Designing a nanobody against cytochrome b-c1 complex subunit 7

The surface this nanobody covers on cytochrome b-c1 complex subunit 7, from Stramenopiles, is made of helices and the loops beside them, with exposed hydrophobic side chains set among serines and charged groups. Every structure and every effect on binding described here is a computed prediction rather than a measurement.

Target sequence: MIGALAKLYQRQVGKSLRQLGLRYDDALVEVAEVNKAVSWLGKEEKVARQRRLVRASDLSFKRAYLPEDIQAIQEPMNFYLDDKVEEVRKLGDERNKLTKW

Starting nanobody: QVQLAESGGGLVQAGGSLRLSCAASGRNFILLIMGWFRQAPGKERDFVAGIMVSGGITYYADSVKGRFTITRDNYKNTLYLQMDSLKPEDTAVYYCKGLVIDYYTGNLYDVWGQGTLVTVSS

In silico complex, binder last:
């Protein structure tokens, strides 16, 4: 039941992300952990991320969506920051333990 | 559900400054873009400034470029509009807008605040 509802929500969220050409991780709130994880991306990944963000902003202001054939090839649920954000959190936890000394 | 609450409006003389705030609260939404719009008496609601929540990309209407600055505090989930060199033509009700995805339905929609009045006297 929870798994089926999560898949439905991901499909619906994914549809809206496809309309704007965004990945889910593009929309993460840029707090310290996310910013650090973004800093670990390769140069091409950072450029591609920035291009997606600019495109989504332009589409939104024009009240437009990507063409359907372009929407179809989007991969909104292909996460690219998940592992990096978790690693940042692990490093923060290790640092906190060490600084107790 | 997401809620937007504006503050910081008031009366100011031409050439003066004001800073508007818009606090976003609620759960289970993805906030993509925030922005400011304004509506002068008898006119349609016009775009003022916008910011993509991720990436720091900002947009300004030509009429406010160089005078207004949009910023955002990601930890407080709060949008700001710094308005400098104010003119009587800037008199309007200023509205905060958010473009959001509802986490449960996945629908993409606009959310509006109630507005805050800015009056610029000559």
């Amino acid at each position: 039941m929870i798994g089926a509802l999560a898949k439905l929500y991901q499909r619906q969220v994914g549809k809206s992300l496809r309309q704007l050409g965004l990945r889910y991780d593009d929309a993460l709130v840029e707090v310290a952990e996310v910013n650090k994880a973004v800093s670990w991306l390769g140069k091409e990944e950072k450029v591609a991320r920035q291009r997606r963000l600019v495109r989504a902003s332009d589409l939104s202001f024009k009240r437009a969506y990507l063409p359907e054939d372009i929407q179809a090839i989007q991969e909104p649920m292909n996460f690219y920051l998940d592992d990096k954000v978790e690693e940042v959190r692990k490093l923060g936890d290790e640092r906190n333990k060490l600084t107790k000394w | 559900q997401v809620q937007l609450a504006e503050s910081g409006g008031g009366l100011v003389q031409a050439g003066g400054s004001l800073r508007l705030s818009c606090a976003a609260s609620g759960r289970n939404f993805i906030l993509l873009i925030m922005g400011w719009f304004r509506q002068a008496p008898g006119k349609e609601r016009d775009f003022v400034a916008g910011i993509m929540v991720s990436g720091g990309i900002t947009y300004y209407a030509d009429s406010v470029k160089g005078r207004f600055t949009i910023t955002r505090d990601n930890y407080k989930n709060t949008l700001y509009l710094q308005m400098d060199s104010l003119k009587p033509e800037d008199t309007a009700v200023y509205y905060c807008k958010g473009l959001v995805i509802d986490y449960y339905t996945g629908n993409l929609y606009d959310v509006w605040g109630q507005g805050t009045l800015v009056t610029v006297s000559s």

Residues are numbered sequentially along each chain, without an antibody numbering scheme. At the start, the nanobody's CDR3 lies along the target's helical stretch from Tyr9 to Leu20. CDR1 meets target Leu22 and Ser57, while CDR2 covers the region from Asp26 to Glu30 and the helix carrying Leu53, Val54, Ser57 and Phe61. Framework residues also reach target Phe61 and the segment around Glu30. Each candidate mutates the running best, initially the starting nanobody, and is compared with it.

The first candidate carries Ile33Thr and Ile57Tyr. Ile33 in CDR1 rests against target Ser57, and Ile57 in CDR2 against target Leu53 and Val54. The candidate is predicted to bind more tightly and becomes the running best. Thr33 only grazes target Ser60 and Phe61, Tyr57 lies on Val54, and binder Leu99 gains contact with Ser60, although some packing on target Leu22 and Leu53 is lost. A small polar residue may suit the serines near position 33, but the effects of the two mutations cannot be separated.

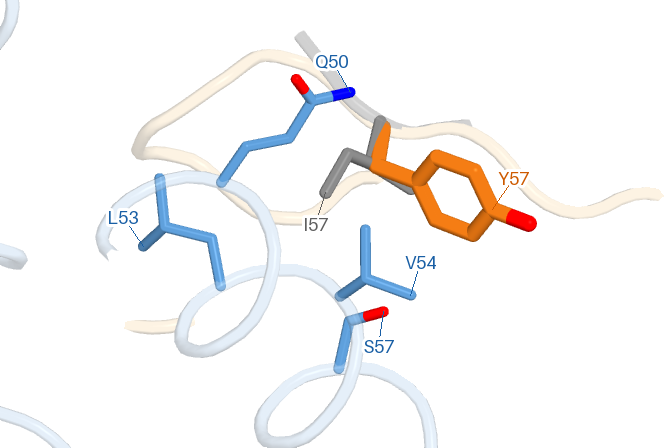
Ile57Tyr beside target Gln50, Leu53, Val54 and Ser57, with the old side chain gray, the new one orange and the target's residues blue. Only one of the repeated predictions is pictured each time, with dashes for its possible hydrogen bonds; only those that persist from model to model count as bonds in the text.

Next come Ser54Ile in CDR2 and Gly106Trp in CDR3. Ser54 hydrogen-bonds to the backbone of target Asp26 and Leu28 and touches Leu53, while the backbone of Gly106 bonds to target Ser16. This pair is predicted to bind far more weakly, and no reliable bound arrangement emerges. Isoleucine has no hydroxyl for the serine's bonds, and tryptophan may be too bulky where CDR3 runs close to the helix.

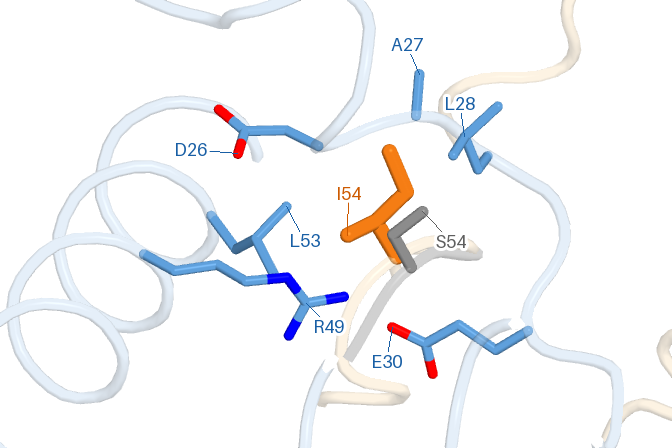
Ser54Ile, overlaid on the earlier pose, near target Asp26, Leu28, Glu30 and Leu53.

Asp102Thr and Leu108Tyr both alter CDR3, where Asp102 brushes target Val13 and Leu108 sits against target Leu20. The prediction is that the nanobody binds much more weakly. Its placement is too uncertain to read contacts from, but a long, rigid tyrosine may fit poorly where leucine meets leucine.

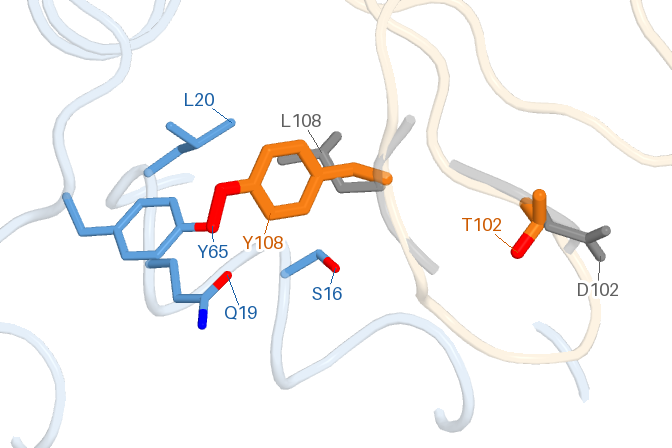
Leu108Tyr and Asp102Thr, with target Ser16, Gln19, Leu20 and Tyr65.

In CDR2, Gly50Tyr replaces a glycine at the edge of target Phe61, and Tyr57Ser replaces the ring lying on target Val54. The candidate is predicted to bind far more weakly, with no well-defined position on the target. Crowding near Phe61, loss of cover over Val54, or both could be responsible.

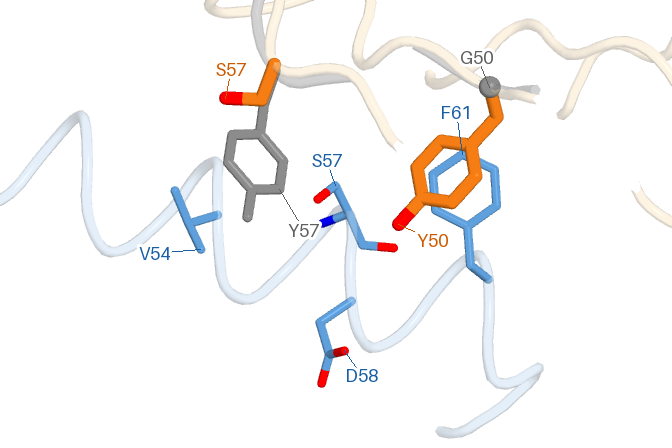
Tyr57Ser and Gly50Tyr, overlaid on the earlier pose, with target Val54, Ser57, Asp58 and Phe61.

Asn28Gly and Met34Leu fall in CDR1. Asn28 has no lasting contact with the target, and Met34 only just reaches target Phe61. Together they give a nanobody predicted to bind more tightly, and both are carried forward. Neither new residue gains a contact, but the binder shifts: its Leu32 returns to target Leu22, and its Thr33 packs against and hydrogen-bonds to target Ser60. Binder Ile30 leaves target Val13, and binder Asn74 leaves Val29 and Glu30. The benefit looks indirect, perhaps through the shape of CDR1.

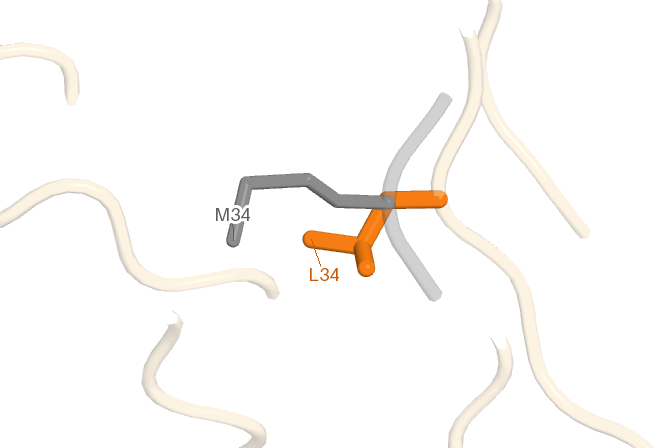
Met34Leu, with no target residue near enough to be drawn.

The next mutations are Ser54Pro and Tyr59Ser in CDR2. Ser54 now bonds to the backbone of target Asp26 and touches Leu53, and Tyr59 leans on target Phe61. Predicted to bind more tightly, this candidate becomes the running best. Pro54 keeps Leu53 despite giving up the hydrogen bond, Ser59 still meets Phe61, and binder Met52 gains target Ala56. Proline may steady the CDR2 turn, or the smaller residue at 59 may ease the fit around Phe61.

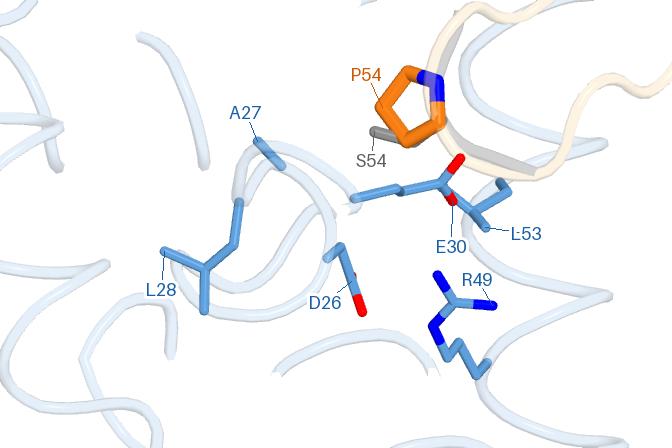
Ser54Pro near target Asp26, Ala27, Glu30 and Leu53.

Phe29Val changes a CDR1 residue with no regular target partner, and Asp110Asn changes a CDR3 residue that forms a salt bridge with target Arg63. Predicted binding is about the same, so the running best stays. Neither new residue holds a target contact, while binder Pro54 picks up target Ala27. Either the salt bridge contributes little or something offsets its loss.

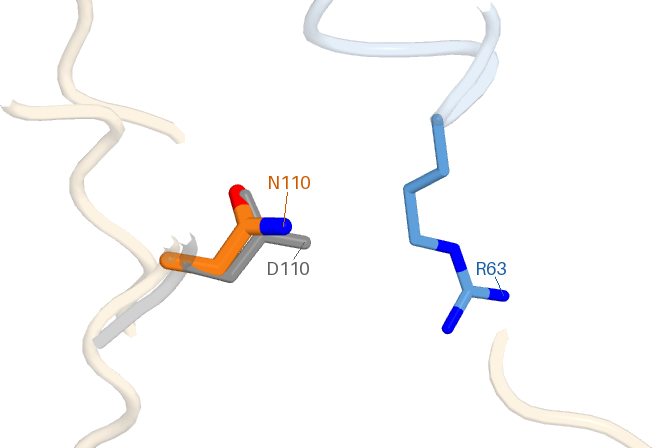
Asp110Asn with target Arg63.

Tyr57Leu is paired with Tyr103Asn. Tyr57 by now spans target Gln50, Leu53 and Val54, whereas Tyr103 in CDR3 makes no consistent contact. The candidate is predicted to bind about as tightly and is not kept. Leu57 retains only Val54, and the backbone of Asn103 bonds to target Tyr9. Binder Thr33, Pro54 and Ser59 lose their packing on target Ser57, Leu53 and Phe61, respectively. A hydrophobic side chain over Val54 may be enough at position 57.

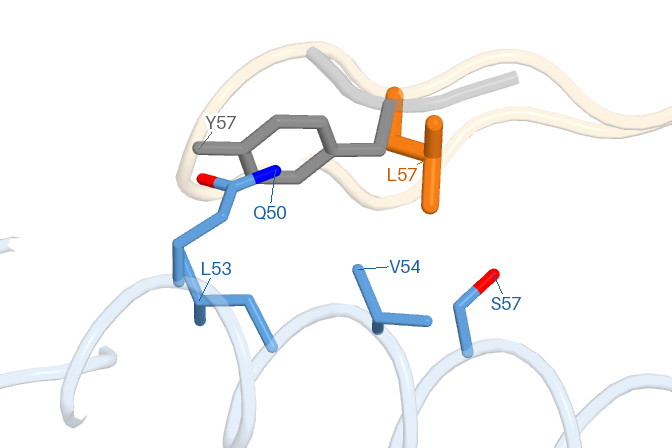
Tyr57Leu with target Gln50, Leu53, Val54 and Ser57.

Ile101Ser and Asn107Gln lie in CDR3, where Ile101 presses on target Ser16 and Leu17 and Asn107 hydrogen-bonds to target Gln12. This nanobody is predicted to bind far more weakly. Ser101 holds no contact, and Gln107 touches Gln12 without the bond. The binder shifts, gaining contacts with target Leu17, Ala27 and Val29 but losing packing on Leu22 and Ser60. Removing a hydrophobic anchor is a plausible cause, though the lost hydrogen bond may also count.

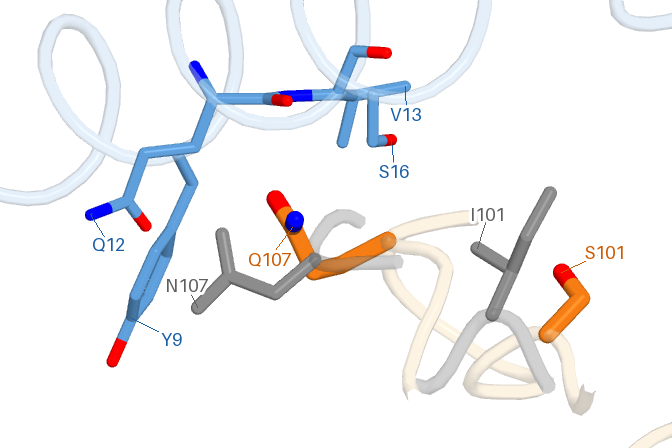
Asn107Gln and Ile101Ser, with the earlier binder overlaid on the new pose, beside target Tyr9, Gln12, Val13 and Ser16.

Gly106Leu and Asn107Ser replace neighbors that bond to target Ser16 and Gln12, respectively. The result is predicted to bind much more weakly. Those bonds survive, and Leu106 adds packing on target Tyr9, Val13 and Gln12. However, binder Ile101 comes away from target Ser16 and Leu17, and binder Leu108 loses its backbone bond to Ser16. A large side chain at 106 may prop the loop off the helix, which would fit the earlier tryptophan too.

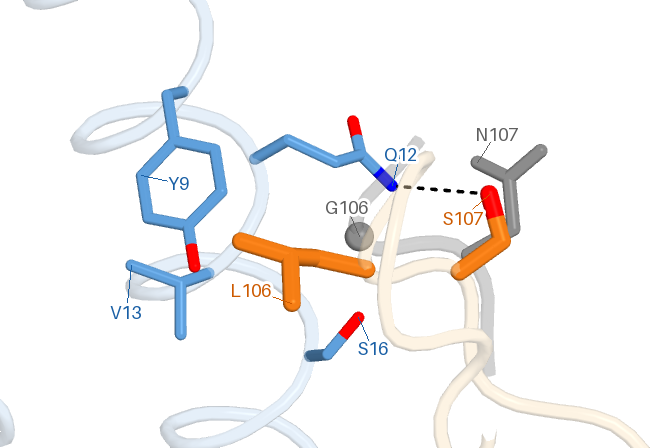
Gly106Leu and Asn107Ser with target Tyr9, Gln12, Val13 and Ser16.

Leu32Arg replaces the CDR1 leucine against target Leu22, and Tyr104Arg replaces a CDR3 tyrosine that skims target Tyr9. The candidate is predicted to bind far more weakly and cannot be placed with confidence. Burying a charge against Leu22 would be costly, and nearby target arginines might repel it, though either mutation could contribute.

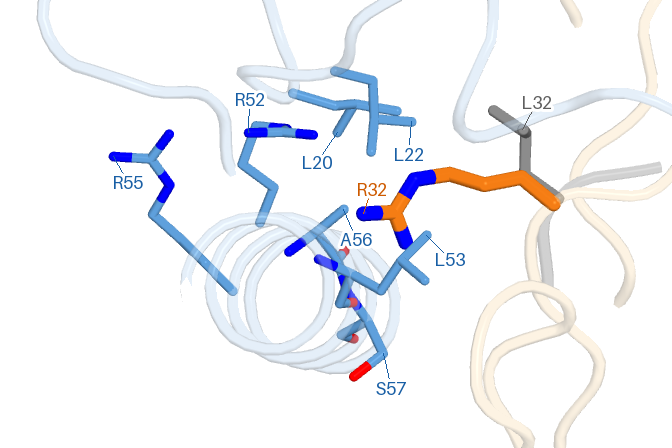
Leu32Arg, overlaid on the earlier pose, among target Leu20, Leu22, Arg52, Leu53 and Arg55.

With Gly50Thr and Tyr103Phe, the old glycine scarcely reaches target Phe61 and the old tyrosine has no stable partner. The pair is predicted to bind much more weakly. Thr50 now presses on Phe61, and the backbone of Phe103 bonds to target Tyr9. Binder Thr33 and Ser59 lose Phe61, and Thr33 also loses target Ser57. As with Gly50Tyr, a side chain at 50 may take space the target's ring needs, although neither substitution is tested alone.

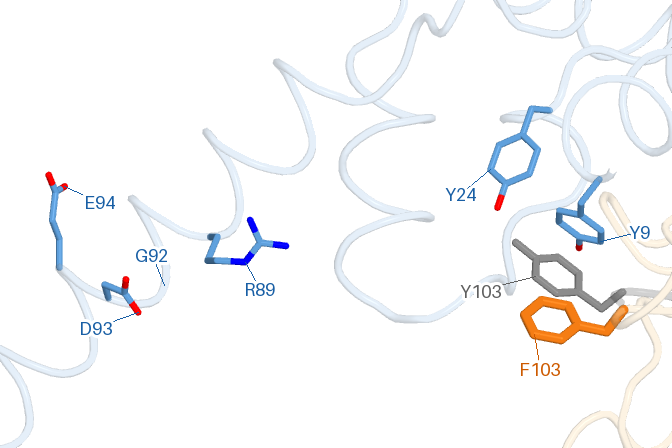
Tyr103Phe with target Tyr9, Tyr24, Arg89 and Asp93.

Tyr57Ile restores the starting residue in place of the tyrosine on target Gln50, Leu53 and Val54, while Asn107Asp puts a charge on the partner of target Gln12. Predicted binding is essentially unchanged, and neither mutation is retained. Ile57 covers Leu53 and Val54, and Asp107 keeps the hydrogen bond, although binder Thr33, Pro54 and Ser59 lose some packing. Both replacements seem to preserve the chemistry that matters at their positions.

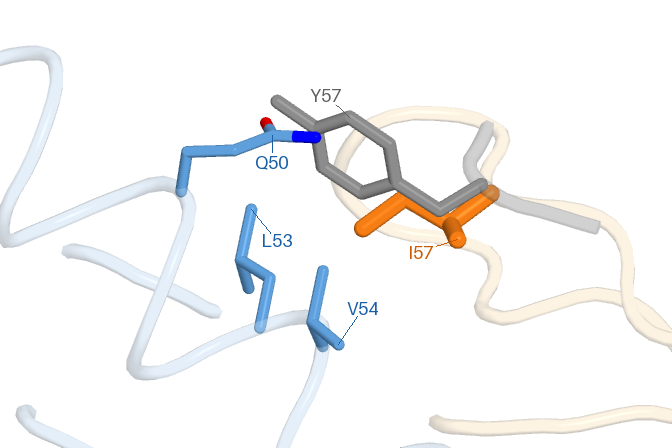
Tyr57Ile with target Gln50, Leu53 and Val54.

Another CDR2 candidate combines Gly55Phe and Tyr57Leu. The backbone of Gly55 bonds to target Glu30, and Tyr57 covers target Gln50, Leu53 and Val54. It is predicted to bind far more weakly. Phe55 lies on Gln50 and Leu53 without the Glu30 bond, and Leu57 keeps only Val54. Binder Pro54 trades target Leu53 for Ala27, and binder Met52 loses target Ala56. Since Leu57 is tolerated in an earlier pairing, suspicion falls on Phe55, which may distort a turn suited to glycine.

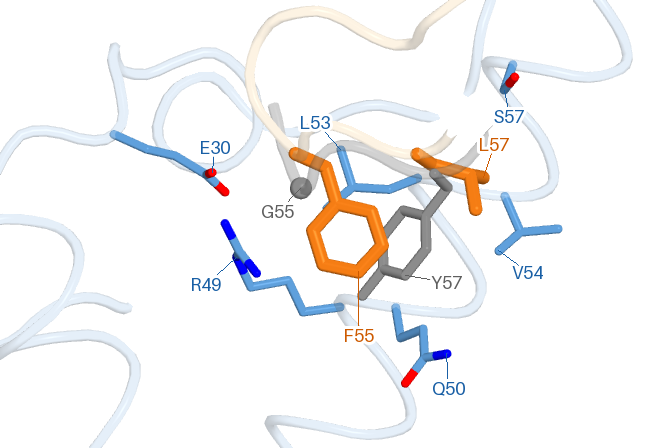
Gly55Phe and Tyr57Leu with target Glu30, Gln50, Leu53 and Val54.

Lys97Thr comes with Tyr103Asn. At the base of CDR3, Lys97 hydrogen-bonds to the side chain and backbone of target Ser60, while Tyr103 has no persistent contact. The nanobody is predicted to bind about equally well, leaving the running best in place. Thr97 bonds to target Arg63 instead, and the backbone of Asn103 to target Tyr9. These bonds may compensate for those lost at Ser60 and for reduced packing on target Ser57 and Phe61.

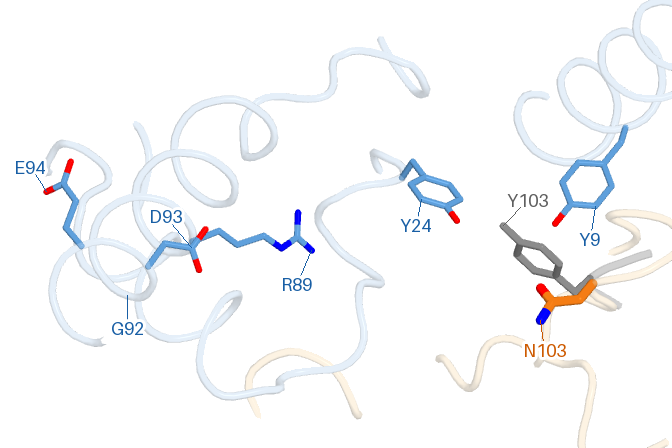
Tyr103Asn with target Tyr9, Tyr24, Arg89 and Asp93.

Ser59Ile changes the CDR2 serine on target Phe61, and Leu99Tyr changes the CDR3 leucine between target Leu20 and Ser60. This combination is predicted to bind much more weakly. Ile59 keeps Phe61, but Tyr99 loses Leu20 and the binder moves. Its Leu32 leaves target Leu22, its Thr33 loses the Ser60 bond, and its Lys97 approaches the like charge of target Arg63. A new salt bridge from binder Arg72 to target Glu30 is apparently not enough. Position 59 has already accommodated tyrosine, so extra bulk at 99 seems the likelier cause.

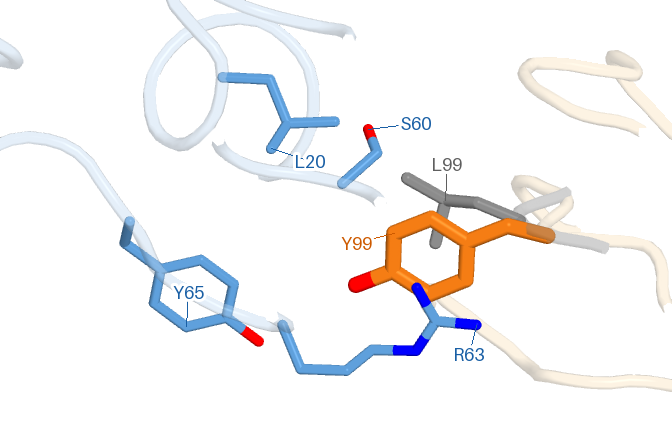
Leu99Tyr with target Leu20, Ser60, Arg63 and Tyr65.

Thr33Phe is tried with Tyr103Phe. Thr33 nestles against target Ser57, Ser60 and Phe61 and hydrogen-bonds to Ser60, while Tyr103 has no regular partner. The candidate is predicted to bind far more weakly. Phe33 keeps packing on Ser60 and Phe61 but cannot make the bond, and binder Lys97 also loses its bond to the Ser60 side chain. The backbone of Phe103 bonds to target Tyr9. The ring at 33 may cut Ser60 off from polar partners, though Tyr103Phe also appears in an earlier setback and cannot be excused.

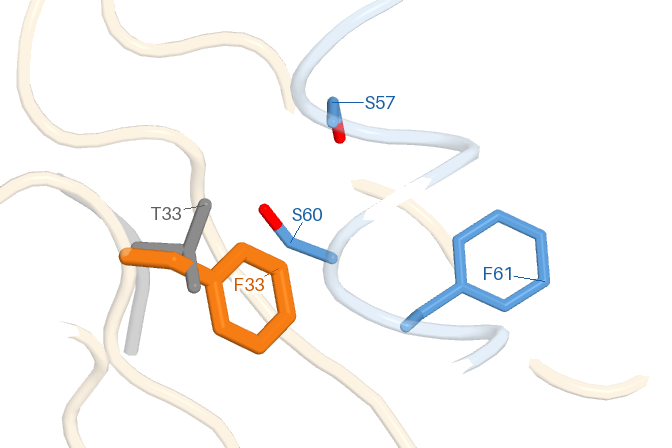
Thr33Phe with target Ser57, Ser60 and Phe61.

Thr33Trp replaces that same threonine on target Ser57, Ser60 and Phe61, and Asp110Glu lengthens the acid paired with target Arg63. Here the nanobody is predicted to bind more weakly. Trp33 retains the packing and Glu110 the salt bridge, but neither Trp33 nor binder Lys97 bonds to the Ser60 hydroxyl. The setback is smaller than in the phenylalanine candidate despite the larger ring, so lost hydrogen bonding fits better than size alone, bearing in mind that the accompanying mutations differ.

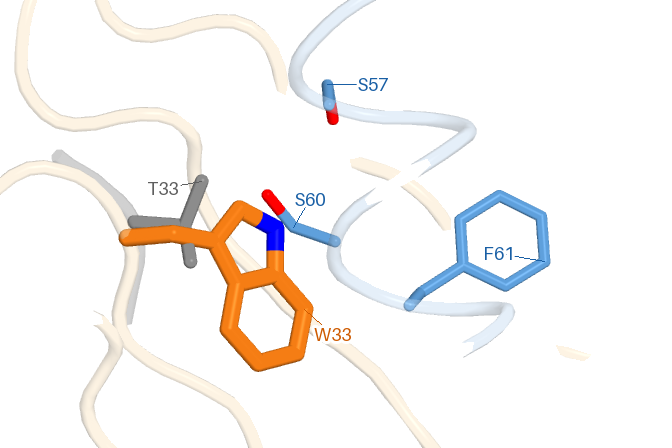
Thr33Trp with target Ser57, Ser60 and Phe61.

Gly35Met and Asp110Tyr replace a CDR1 glycine in glancing contact with target Phe61 and the aspartate bridged to target Arg63. The pair is predicted to bind far more weakly. Met35 meets Phe61 while binder Phe37 loses it. Tyr110 lies against Arg63 and bonds to the backbone of target Ser60, whereas binder Lys97 loses that backbone bond and sits close to Arg63. Crowding at Phe61 and repulsion between the positive charges are both plausible.

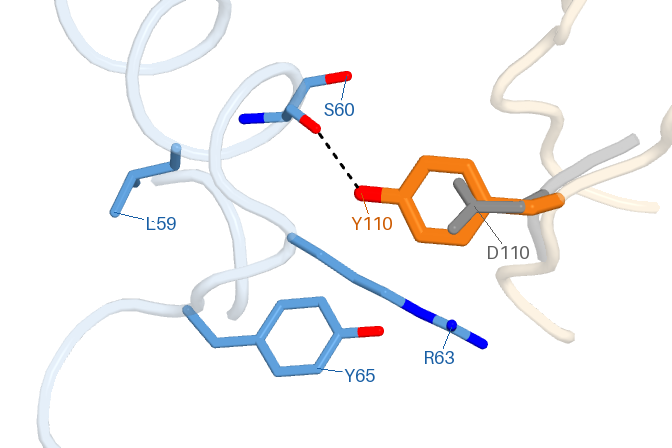
Asp110Tyr with target Leu59, Ser60, Arg63 and Tyr65.

The best design overall is the sixth candidate, which carries Asn28Gly, Ile33Thr, Met34Leu, Ser54Pro, Ile57Tyr and Tyr59Ser. It is predicted to bind far more tightly than the starting nanobody, and its interface is modelled with confidence.

Final nanobody: QVQLAESGGGLVQAGGSLRLSCAASGRGFILLTLGWFRQAPGKERDFVAGIMVPGGYTSYADSVKGRFTITRDNYKNTLYLQMDSLKPEDTAVYYCKGLVIDYYTGNLYDVWGQGTLVTVSS

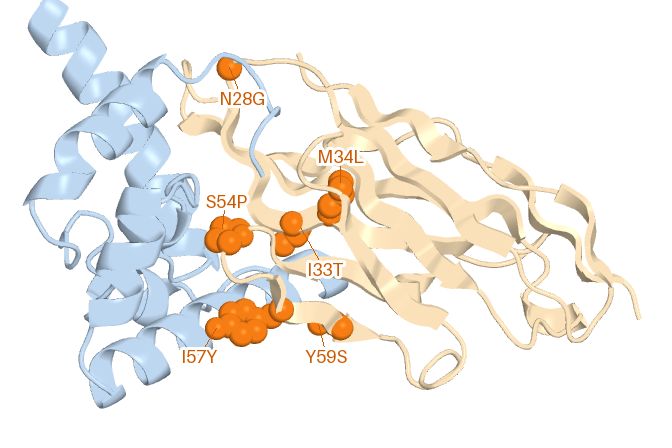
The final complex, with the target pale blue, the binder pale orange and the side chains that differ from the start as orange spheres.

Against this target, the predictions favor medium-sized hydrophobic side chains across its exposed leucines. Binder Leu32 and Met52 cover target Leu22, with Met52 extending to Leu53; binder Leu99 and Leu108 cover target Leu20; and binder Ile101 covers target Leu17. Target Ser60 appears best served by a small hydrogen-bonding residue, binder Thr33, supported by Lys97. Target Phe61 rests against framework Phe37 and Phe47, and the favored design leaves room around it with binder Gly35, Gly50 and Ser59.

The predictions also favor glycine at binder positions 55 and 106, whose backbones bond to target Glu30 and Ser16, along with proline at 54. There is more latitude at binder position 57, where tyrosine, leucine or isoleucine can cover target Val54, and at 107, where asparagine or aspartate can bond to target Gln12. Binder Lys97 and the salt bridge to target Arg63 each appear replaceable in at least one pairing.

Because the mutations come in pairs, these preferences remain inferences. What the predictions most consistently discourage is filling the interface glycines, putting aromatic rings at binder positions 33, 99 or 108, and replacing the hydrophobic residues at 32 or 101 with charged or polar ones. A larger side chain often gains contacts of its own here while costing its neighbors theirs.